The target was a DUF2247 family protein from Bacillaceae, possibly a single domain of it.

Target sequence: MKVSLDTFKENGVKYDWKTLYAGLKLDLIKRSDIVNFAVEFLTKHPGANNQNVVQLAWGDDDLDYENLLENILKESFSQDLNFDTEAWQLEKRKWRFAVLTNLKIKYQNNFEELLNRTC

Starting nanobody (VHH), numbered sequentially along the chain: QVQLVESGGGSVQAGGSLRLSCAASGTISSLLLMGWFRQAPGKEREGVAALLISSGSAYYADSVKGRFTVSLDNAKNTVYLQMNSLKPEDTALYYCAAIGPPKTKSLGDSGYNYWGQGTQVTVSA

The two are predicted to dock like this:
Amino acid sequence: MKVSLDTFKENGVKYDWKTLYAGLKLDLIKRSDIVNFAVEFLTKHPGANNQNVVQLAWGDDDLDYENLLENILKESFSQDLNFDTEAWQLEKRKWRFAVLTNLKIKYQNNFEELLNRTC
Amino acid sequence: QVQLVESGGGSVQAGGSLRLSCAASGTISSLLLMGWFRQAPGKEREGVAALLISSGSAYYADSVKGRFTVSLDNAKNTVYLQMNSLKPEDTALYYCAAIGPPKTKSLGDSGYNYWGQGTQVTVSA
Repeated sequence: MKVSLDTFKENGVKYDWKTLYAGLKLDLIKRSDIVNFAVEFLTKHPGANNQNVVQLAWGDDDLDYENLLENILKESFSQDLNFDTEAWQLEKRKWRFAVLTNLKIKYQNNFEELLNRTC
Repeated sequence: QVQLVESGGGSVQAGGSLRLSCAASGTISSLLLMGWFRQAPGKEREGVAALLISSGSAYYADSVKGRFTVSLDNAKNTVYLQMNSLKPEDTALYYCAAIGPPKTKSLGDSGYNYWGQGTQVTVSA
């Protein structure tokens, strides 16, 4: 199941490169959303020279998206990349919220019907 | 190897319109992005608009949304910036810029690697 970054926008959840990386590690983020985020970043920050961001914006099928995001995080945030640490729990919770939100929307009638039948 | 030449700058009163042109030497389809940037005296350069060449998708800075439109004429290798409802704070030197193929490891630079010389836009109150 892939979840659009629009879920974050529509619910006032802030997201950045860390959020994108968490989404990739969890297999929840759309590649097109990574590409579009990179395009926006390059235009907002033209003096921020980062070849990893440029490669993401090209969006080729054969790119190592995980490695590119890791390089961005190391350079831009000095981020610890151990995804199992508590430093990543906030980003994981954002994706859990997004998944649940999309499941409620997608199956709202079926979810309510199922609850009624299990009474 | 891509050269960008801006034109269409000038002076206009507030509320007026201008259309900037950016002519690219060579085939524009080899570029990833073409964007418009501006720099007012004493301020940092800021992104105004950008166009993803492959799809025609456009990005606009919040300060110009609804007033500026970026477009592409492939036959003329030219990107346009239509600027409507101009305000004095739009006064700046406007640059066309592009991101080309990622083959170039420019000397410590990445991102927008081709720049024009700039064209002045002056909006009087």

Structures and outcomes alike were computed, with each effect judged from a structure prediction model's interface score and nothing measured at the bench.

The first candidate changed serine 110 to proline in CDR3 of the starting nanobody, which served as the initial reference. Ser110 had rested against the target's Asn49 and Gln51. The edit was predicted to be neutral and was not kept. The model could not place this variant reliably, so the contacts of the proline remained unknown.

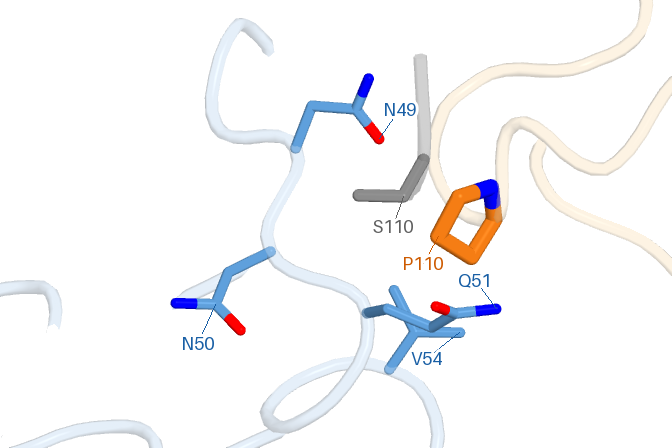
Serine 110 to proline near the target's Asn49, Asn50, Gln51 and Val54, with the old side chain in gray, the new one in orange and target residues in blue. Throughout, dashed lines are the polar contacts of just the one model drawn; the text follows the consensus of the predictions, so the two can differ.

The second candidate combined lysine 105 to tyrosine with glycine 108 to arginine, at two CDR3 positions that had no consistent contact with the target. The pair was predicted to be deleterious and was dropped. No dependable binding geometry emerged, leaving the decline unexplained and attributable to either edit or both.

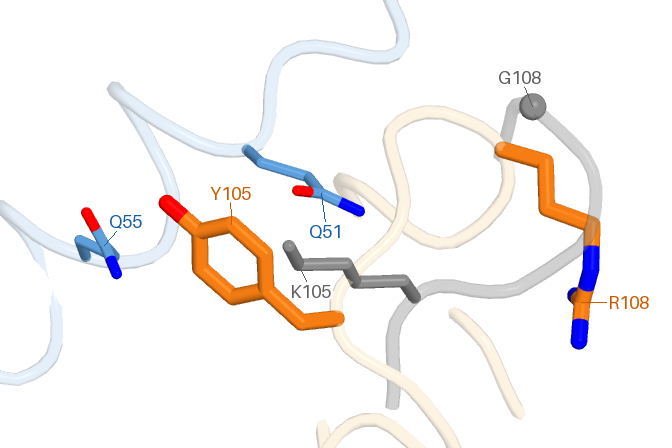
Lysine 105 to tyrosine and glycine 108 to arginine, superposed on the reference pose, with the target's Gln51 and Gln55.

Isoleucine 53 to valine in CDR2 was next paired with aspartate 109 to tyrosine in CDR3. Neither original residue had engaged the target steadily. This candidate was predicted to bind more tightly and became the reference, carrying both edits forward. Val53 still had no stable contact, whereas Tyr109 lay against the target's Gln51, Val54, Gln55 and Trp58. The binder also shifted: its Tyr59 left the target's Lys44, reached Val39 and hydrogen-bonded to Asn36, while its Pro102 lost the target's Trp58. An aromatic ring plausibly suited this partly hydrophobic helix face better than a carboxylate, although neither edit was tested alone.

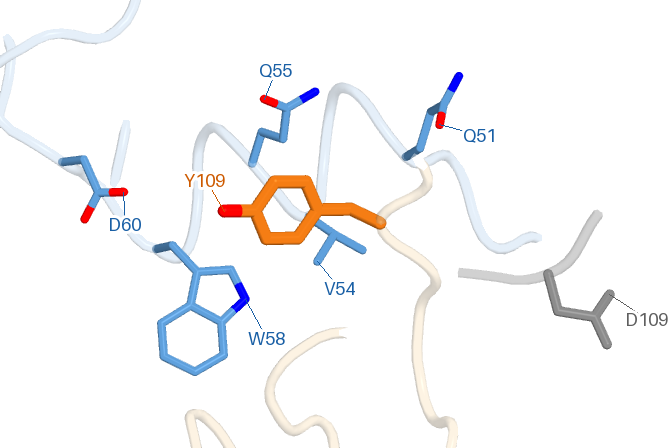
Aspartate 109 to tyrosine, with the earlier binder superposed on the new pose, beside the target's Gln51, Val54, Gln55, Trp58 and Asp60.

The fourth candidate changed leucine 32 to phenylalanine in CDR1, where the leucine had touched the target's Ala57 and Trp58. The edit was computed to be strongly favorable and entered the reference. Phe32 retained both contacts and added Val54, suggesting that the larger, flat ring covered this nonpolar patch more completely. Elsewhere, the binder's Pro102 regained the target's Trp58 and its Ser110 met Asn49. The gain came despite the binder's Tyr59 losing Asn36 and Val39, its Ile99 losing Leu42, and its Lys65 approaching the target's similarly charged Lys9.

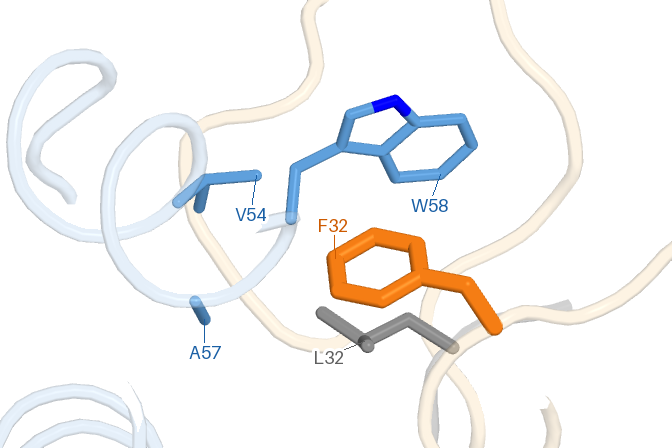
Leucine 32 to phenylalanine beside the target's Val54, Ala57 and Trp58.

Phenylalanine 32 to tyrosine was then tried with glycine 111 to alanine. Phe32 had spanned the target's Val54, Ala57 and Trp58, while Gly111 in CDR3 had only grazed Leu42, Asn49 and Val54. The candidate was far inferior by the score and was set aside. Tyr32 held only Trp58. Ala111 formed a backbone hydrogen bond with the target's Ala48, and the neighboring Ser110 gave up the target's Asn49 and Asn50 for a hydrogen bond to the backbone of Pro46. The added hydroxyl may have been poorly accommodated on the nonpolar patch, or the added methyl may have displaced CDR3; the two effects could not be separated.

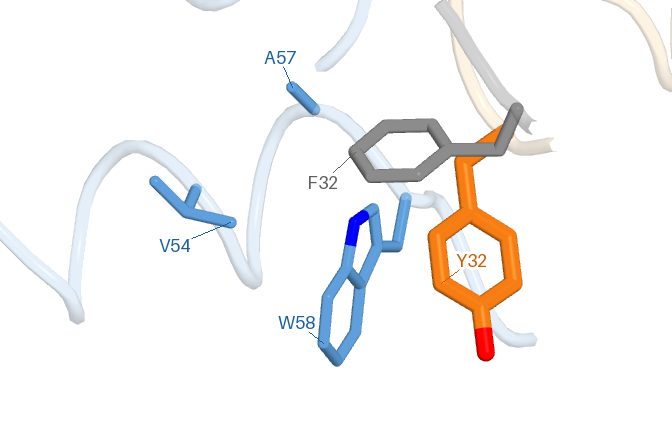
Phenylalanine 32 to tyrosine beside the target's Val54, Ala57 and Trp58.

The sixth candidate joined phenylalanine 32 to methionine with glycine 108 to asparagine. The ring had covered the target's Val54, Ala57 and Trp58, and the glycine had brushed Gln51. Weaker binding was predicted, and the reference stood. Met32 kept Ala57 and Trp58 but missed Val54, as leucine had. Asn108 packed against the target's Gln51 and hydrogen-bonded to it, while the binder's Tyr109 gained Trp58 and its Ser110 lost packing against Asn50. The new contacts may have failed to make up for the missing ring, though replacing a flexible glycine could have carried its own cost.

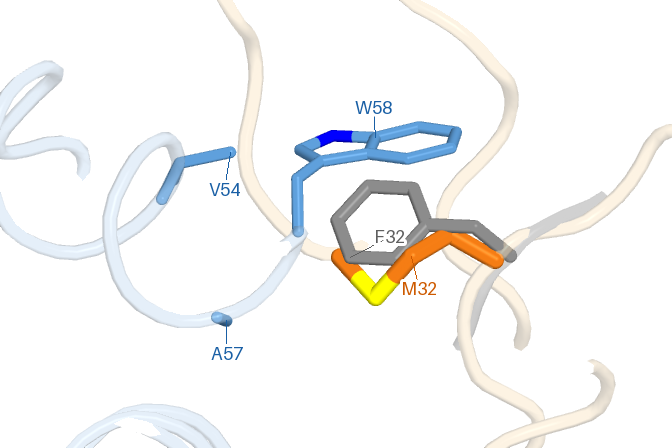
Phenylalanine 32 to methionine beside the target's Val54, Ala57 and Trp58.

Serine 57 to methionine altered a CDR2 residue that had made only glancing contact with the target's Asn36. This edit was expected to hurt and was not adopted. The longer side chain reached both Asn36 and Val39 of the target, with no accompanying losses, so the contacts did not account for the outcome.

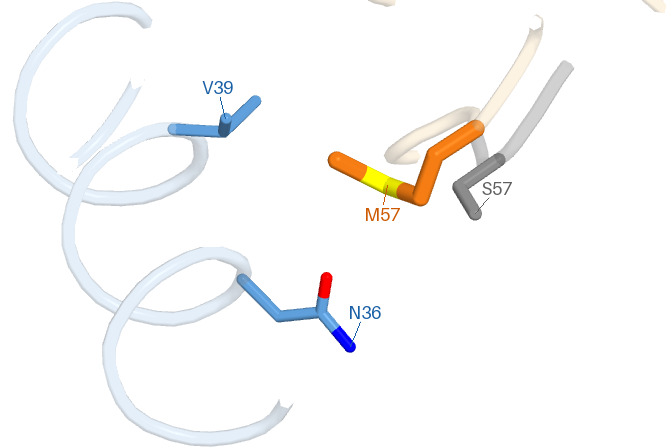
Serine 57 to methionine near the target's Asn36 and Val39.

The eighth candidate carried tyrosine 59 to valine and serine 110 to threonine. Tyr59 in CDR2 had lain along the target's Glu40, Thr43 and Lys44. Ser110 had nestled against Asn49, Asn50 and Gln51, sharing a backbone hydrogen bond with Asn50. Together the edits were computed to be unfavorable, and both were discarded. Thr110 reproduced the serine's contacts, whereas Val59 touched Val39 and Glu40 but no longer Thr43 or Lys44. Reduced coverage of this helix by the short valine was the more apparent explanation, although a penalty from the branched threonine could not be excluded.

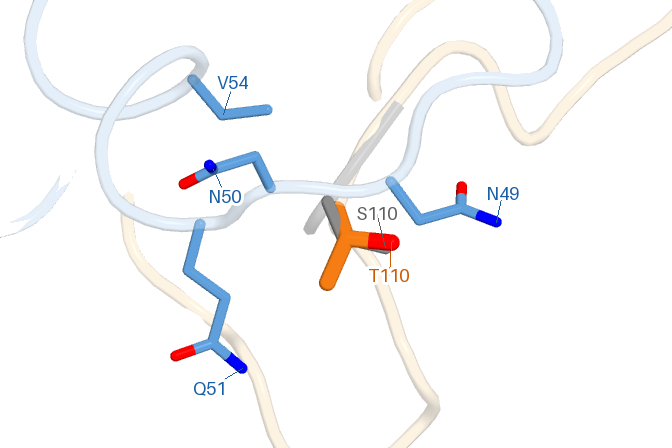
Serine 110 to threonine beside the target's Asn49, Asn50, Gln51 and Val54.

Tyrosine 109 to isoleucine followed, at a position that in the current reference only skimmed the target's Gln51 and Val54. The variant was predicted to bind more weakly and was not retained. Ile109 made the same marginal contacts, which offered no explanation. Hydrophobicity alone was apparently insufficient here, and the β-branched residue may have suited the loop's shape less well.

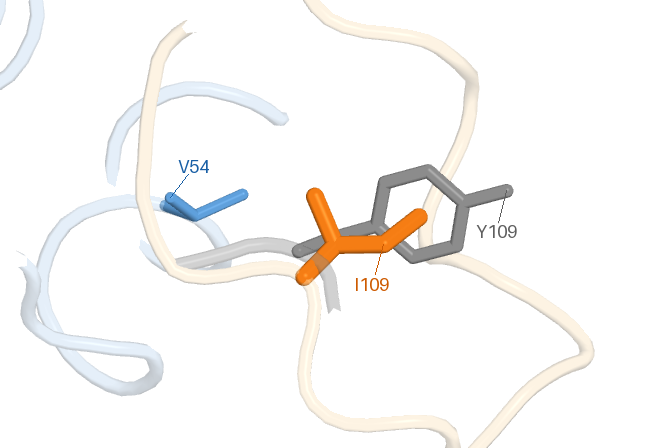
Tyrosine 109 to isoleucine near the target's Val54.

In the tenth candidate, phenylalanine 32 to leucine accompanied tyrosine 112 to glutamate. Phe32 had contacted the target's Val54, Ala57 and Trp58, while Tyr112 in CDR3 had leaned on Leu42 and hydrogen-bonded to Thr43. The combination was predicted to be severely deleterious, leaving the reference unchanged. Leu32 lacked the Val54 contact, and Glu112 found no steady partner. The pose moved, detaching the binder's Ser110 from the target's Asn49 and Asn50, although the binder's Leu33, Tyr59 and Ile99 picked up Thr43, Val39 and Leu42, respectively. Reversing the earlier gain at position 32 probably contributed, and a charge beside the target's nonpolar Leu42 may have compounded the loss.

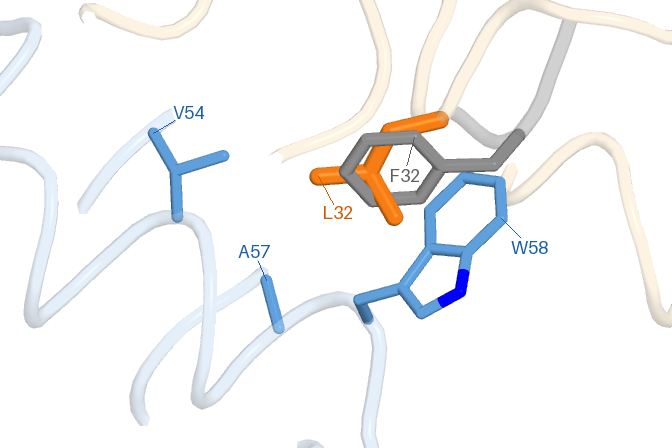
Phenylalanine 32 to leucine beside the target's Val54, Ala57 and Trp58.

Another candidate paired phenylalanine 32 to isoleucine with proline 102 to arginine. Both original residues had pressed on the target's Trp58, with Phe32 also covering Val54 and Ala57. These edits were expected to hurt substantially and were not carried forward. Ile32 and Arg102 each retained Trp58, but the Val54 and Ala57 contacts of position 32 disappeared. The pattern again suggested that an aliphatic side chain covered the patch less well than phenylalanine, though removing the proline might also have loosened CDR3.

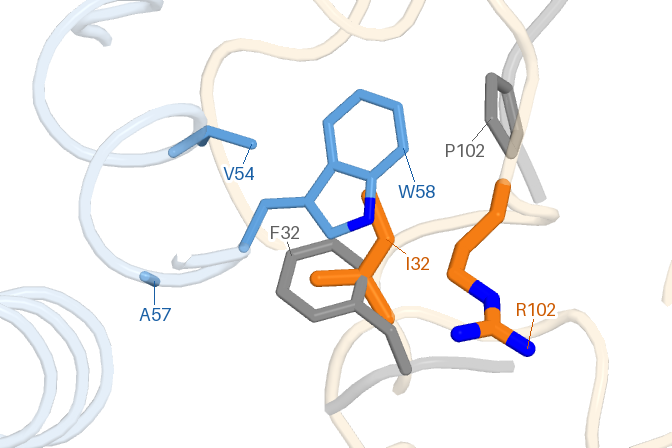
Phenylalanine 32 to isoleucine and proline 102 to arginine, with the target's Val54, Ala57 and Trp58.

The twelfth candidate changed tyrosine 112 to tryptophan, replacing the residue that had packed against the target's Leu42 and hydrogen-bonded to Thr43. The edit was predicted to be beneficial, and this design became the reference. Trp112 kept Leu42, extended to Pro46 and exchanged the Thr43 hydrogen bond for one to the backbone of Leu42. The indole likely suited this junction of helix and loop because it offered a broader nonpolar face together with an NH able to donate to a backbone carbonyl.

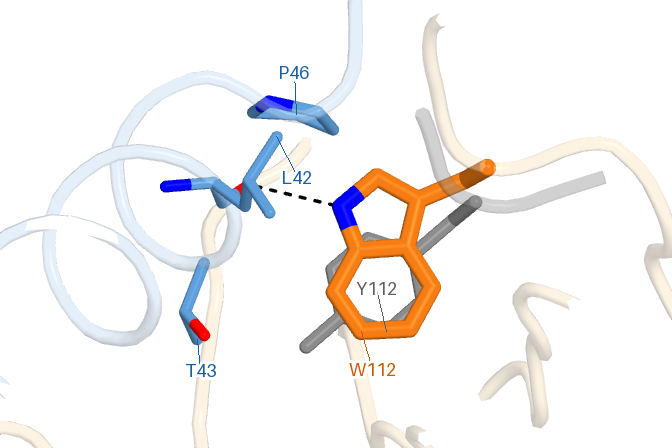
Tyrosine 112 to tryptophan beside the target's Leu42, Thr43 and Pro46.

Serine 57 to methionine was then examined in the Trp112 background, where the serine had no persistent target contact. This time the edit was predicted to be neutral, and the serine was kept. Met57 again reached the target's Asn36 and Val39, and the binder's Lys65 no longer sat close to the target's Lys9. Across both backgrounds, added packing at this position brought no computed benefit.

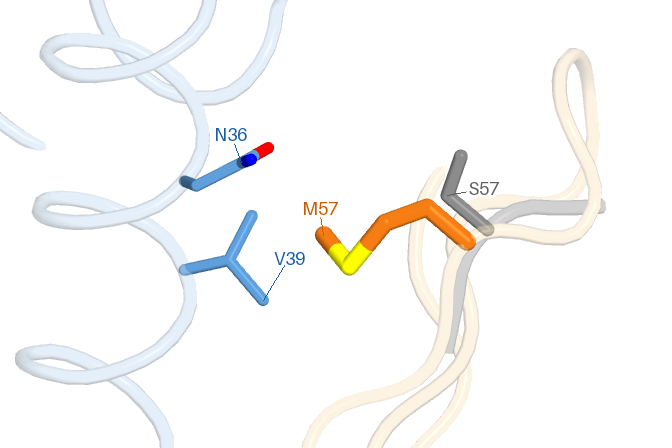
Serine 57 to methionine in the Trp112 background, near the target's Asn36 and Val39.

The fourteenth candidate changed tryptophan 112 to glutamate. The indole had contacted the target's Leu42 and Pro46 and bonded to the Leu42 backbone. Much weaker binding was predicted, so the tryptophan stayed. The model settled on no reliable pose, but this single edit showed that position 112 mattered in its own right. Glutamate could supply neither a broad nonpolar surface nor a side-chain hydrogen bond donor, which probably explained the loss.

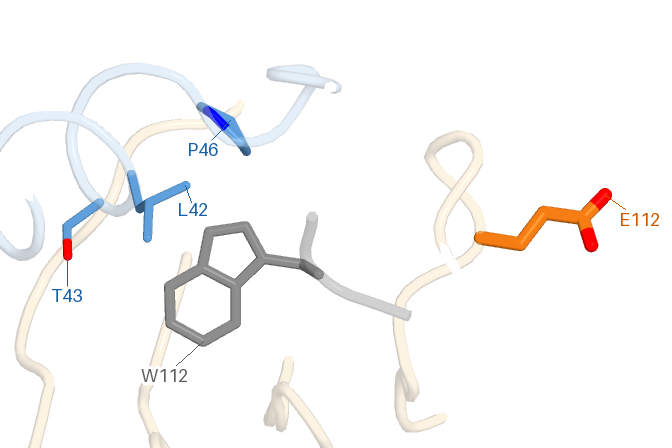
Tryptophan 112 to glutamate, superposed on the reference pose, with the target's Leu42, Thr43 and Pro46.

Lysine 105 to proline was also tested together with tryptophan 112 to glutamate. Lys105 had lightly touched the target's Gln51 and Gln55, while Trp112 had engaged Leu42 and Pro46. The pair was computed to be highly unfavorable and was rejected. The binder's placement was again uncertain. Because the glutamate alone had produced a large decline, little could be inferred about the proline beyond its failure to compensate.

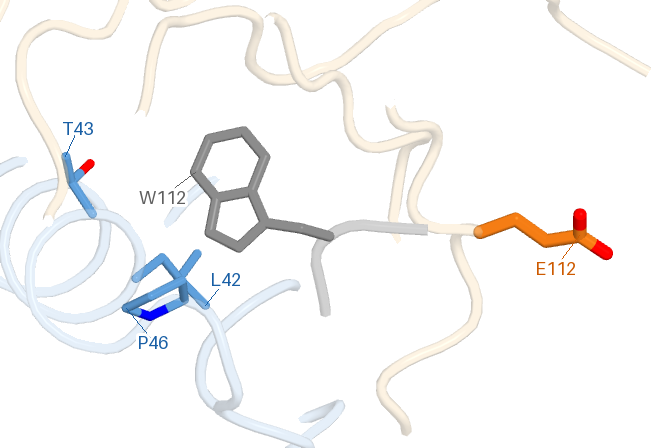
The tryptophan 112 to glutamate edit of this two-edit candidate, superposed on the reference pose, with the target's Leu42, Thr43 and Pro46.

The best design overall was the twelfth candidate, which carried leucine 32 to phenylalanine, isoleucine 53 to valine, aspartate 109 to tyrosine and tyrosine 112 to tryptophan. It was far superior to the starting nanobody by the score, although its predicted interface was only moderately confident.

Final sequence: QVQLVESGGGSVQAGGSLRLSCAASGTISSLFLMGWFRQAPGKEREGVAALLVSSGSAYYADSVKGRFTVSLDNAKNTVYLQMNSLKPEDTALYYCAAIGPPKTKSLGYSGWNYWGQGTQVTVSA

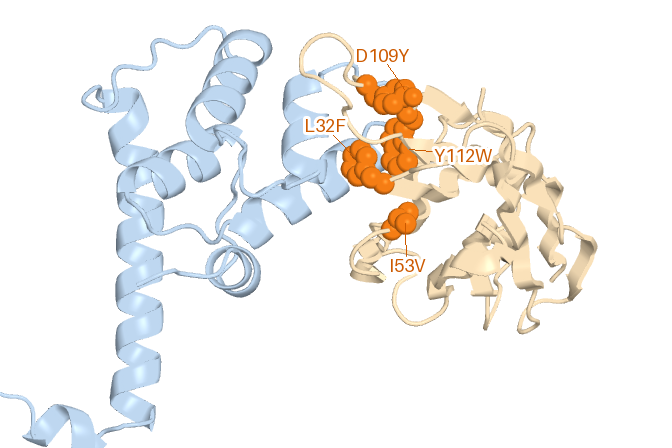
The whole final complex, with the target in pale blue, the binder in pale orange and side chains that differ from the start as orange spheres.

Taken together, the predictions favored aromatic side chains on two nonpolar patches of the target. The patch formed by Val54, Ala57 and Trp58 was best served by phenylalanine at binder position 32, supported by the binder's Ile99, Pro101 and Pro102. The patch at Leu42 and Pro46 favored tryptophan at binder position 112, with its backbone hydrogen bond, while the framework's Phe37 and Trp115 also contacted Pro46. Between these patches, the target's polar Asn49, Asn50 and Gln51 were engaged by the small Ser110 and the backbone of Gly108 in CDR3. Tyrosine was preferred to isoleucine at binder position 109, and the binder's Leu33, Ala50, Leu52 and Tyr59 covered the target helix bearing Val39, Glu40 and Thr43.

The predictions argued most clearly against glutamate at binder position 112 and against leucine in place of Phe32, and gave no support to methionine at position 57. Tyrosine, methionine or isoleucine at position 32, valine at 59 and replacements of Pro102, Gly108 or Gly111 also appeared only in disfavored candidates, although each was tested alongside another edit.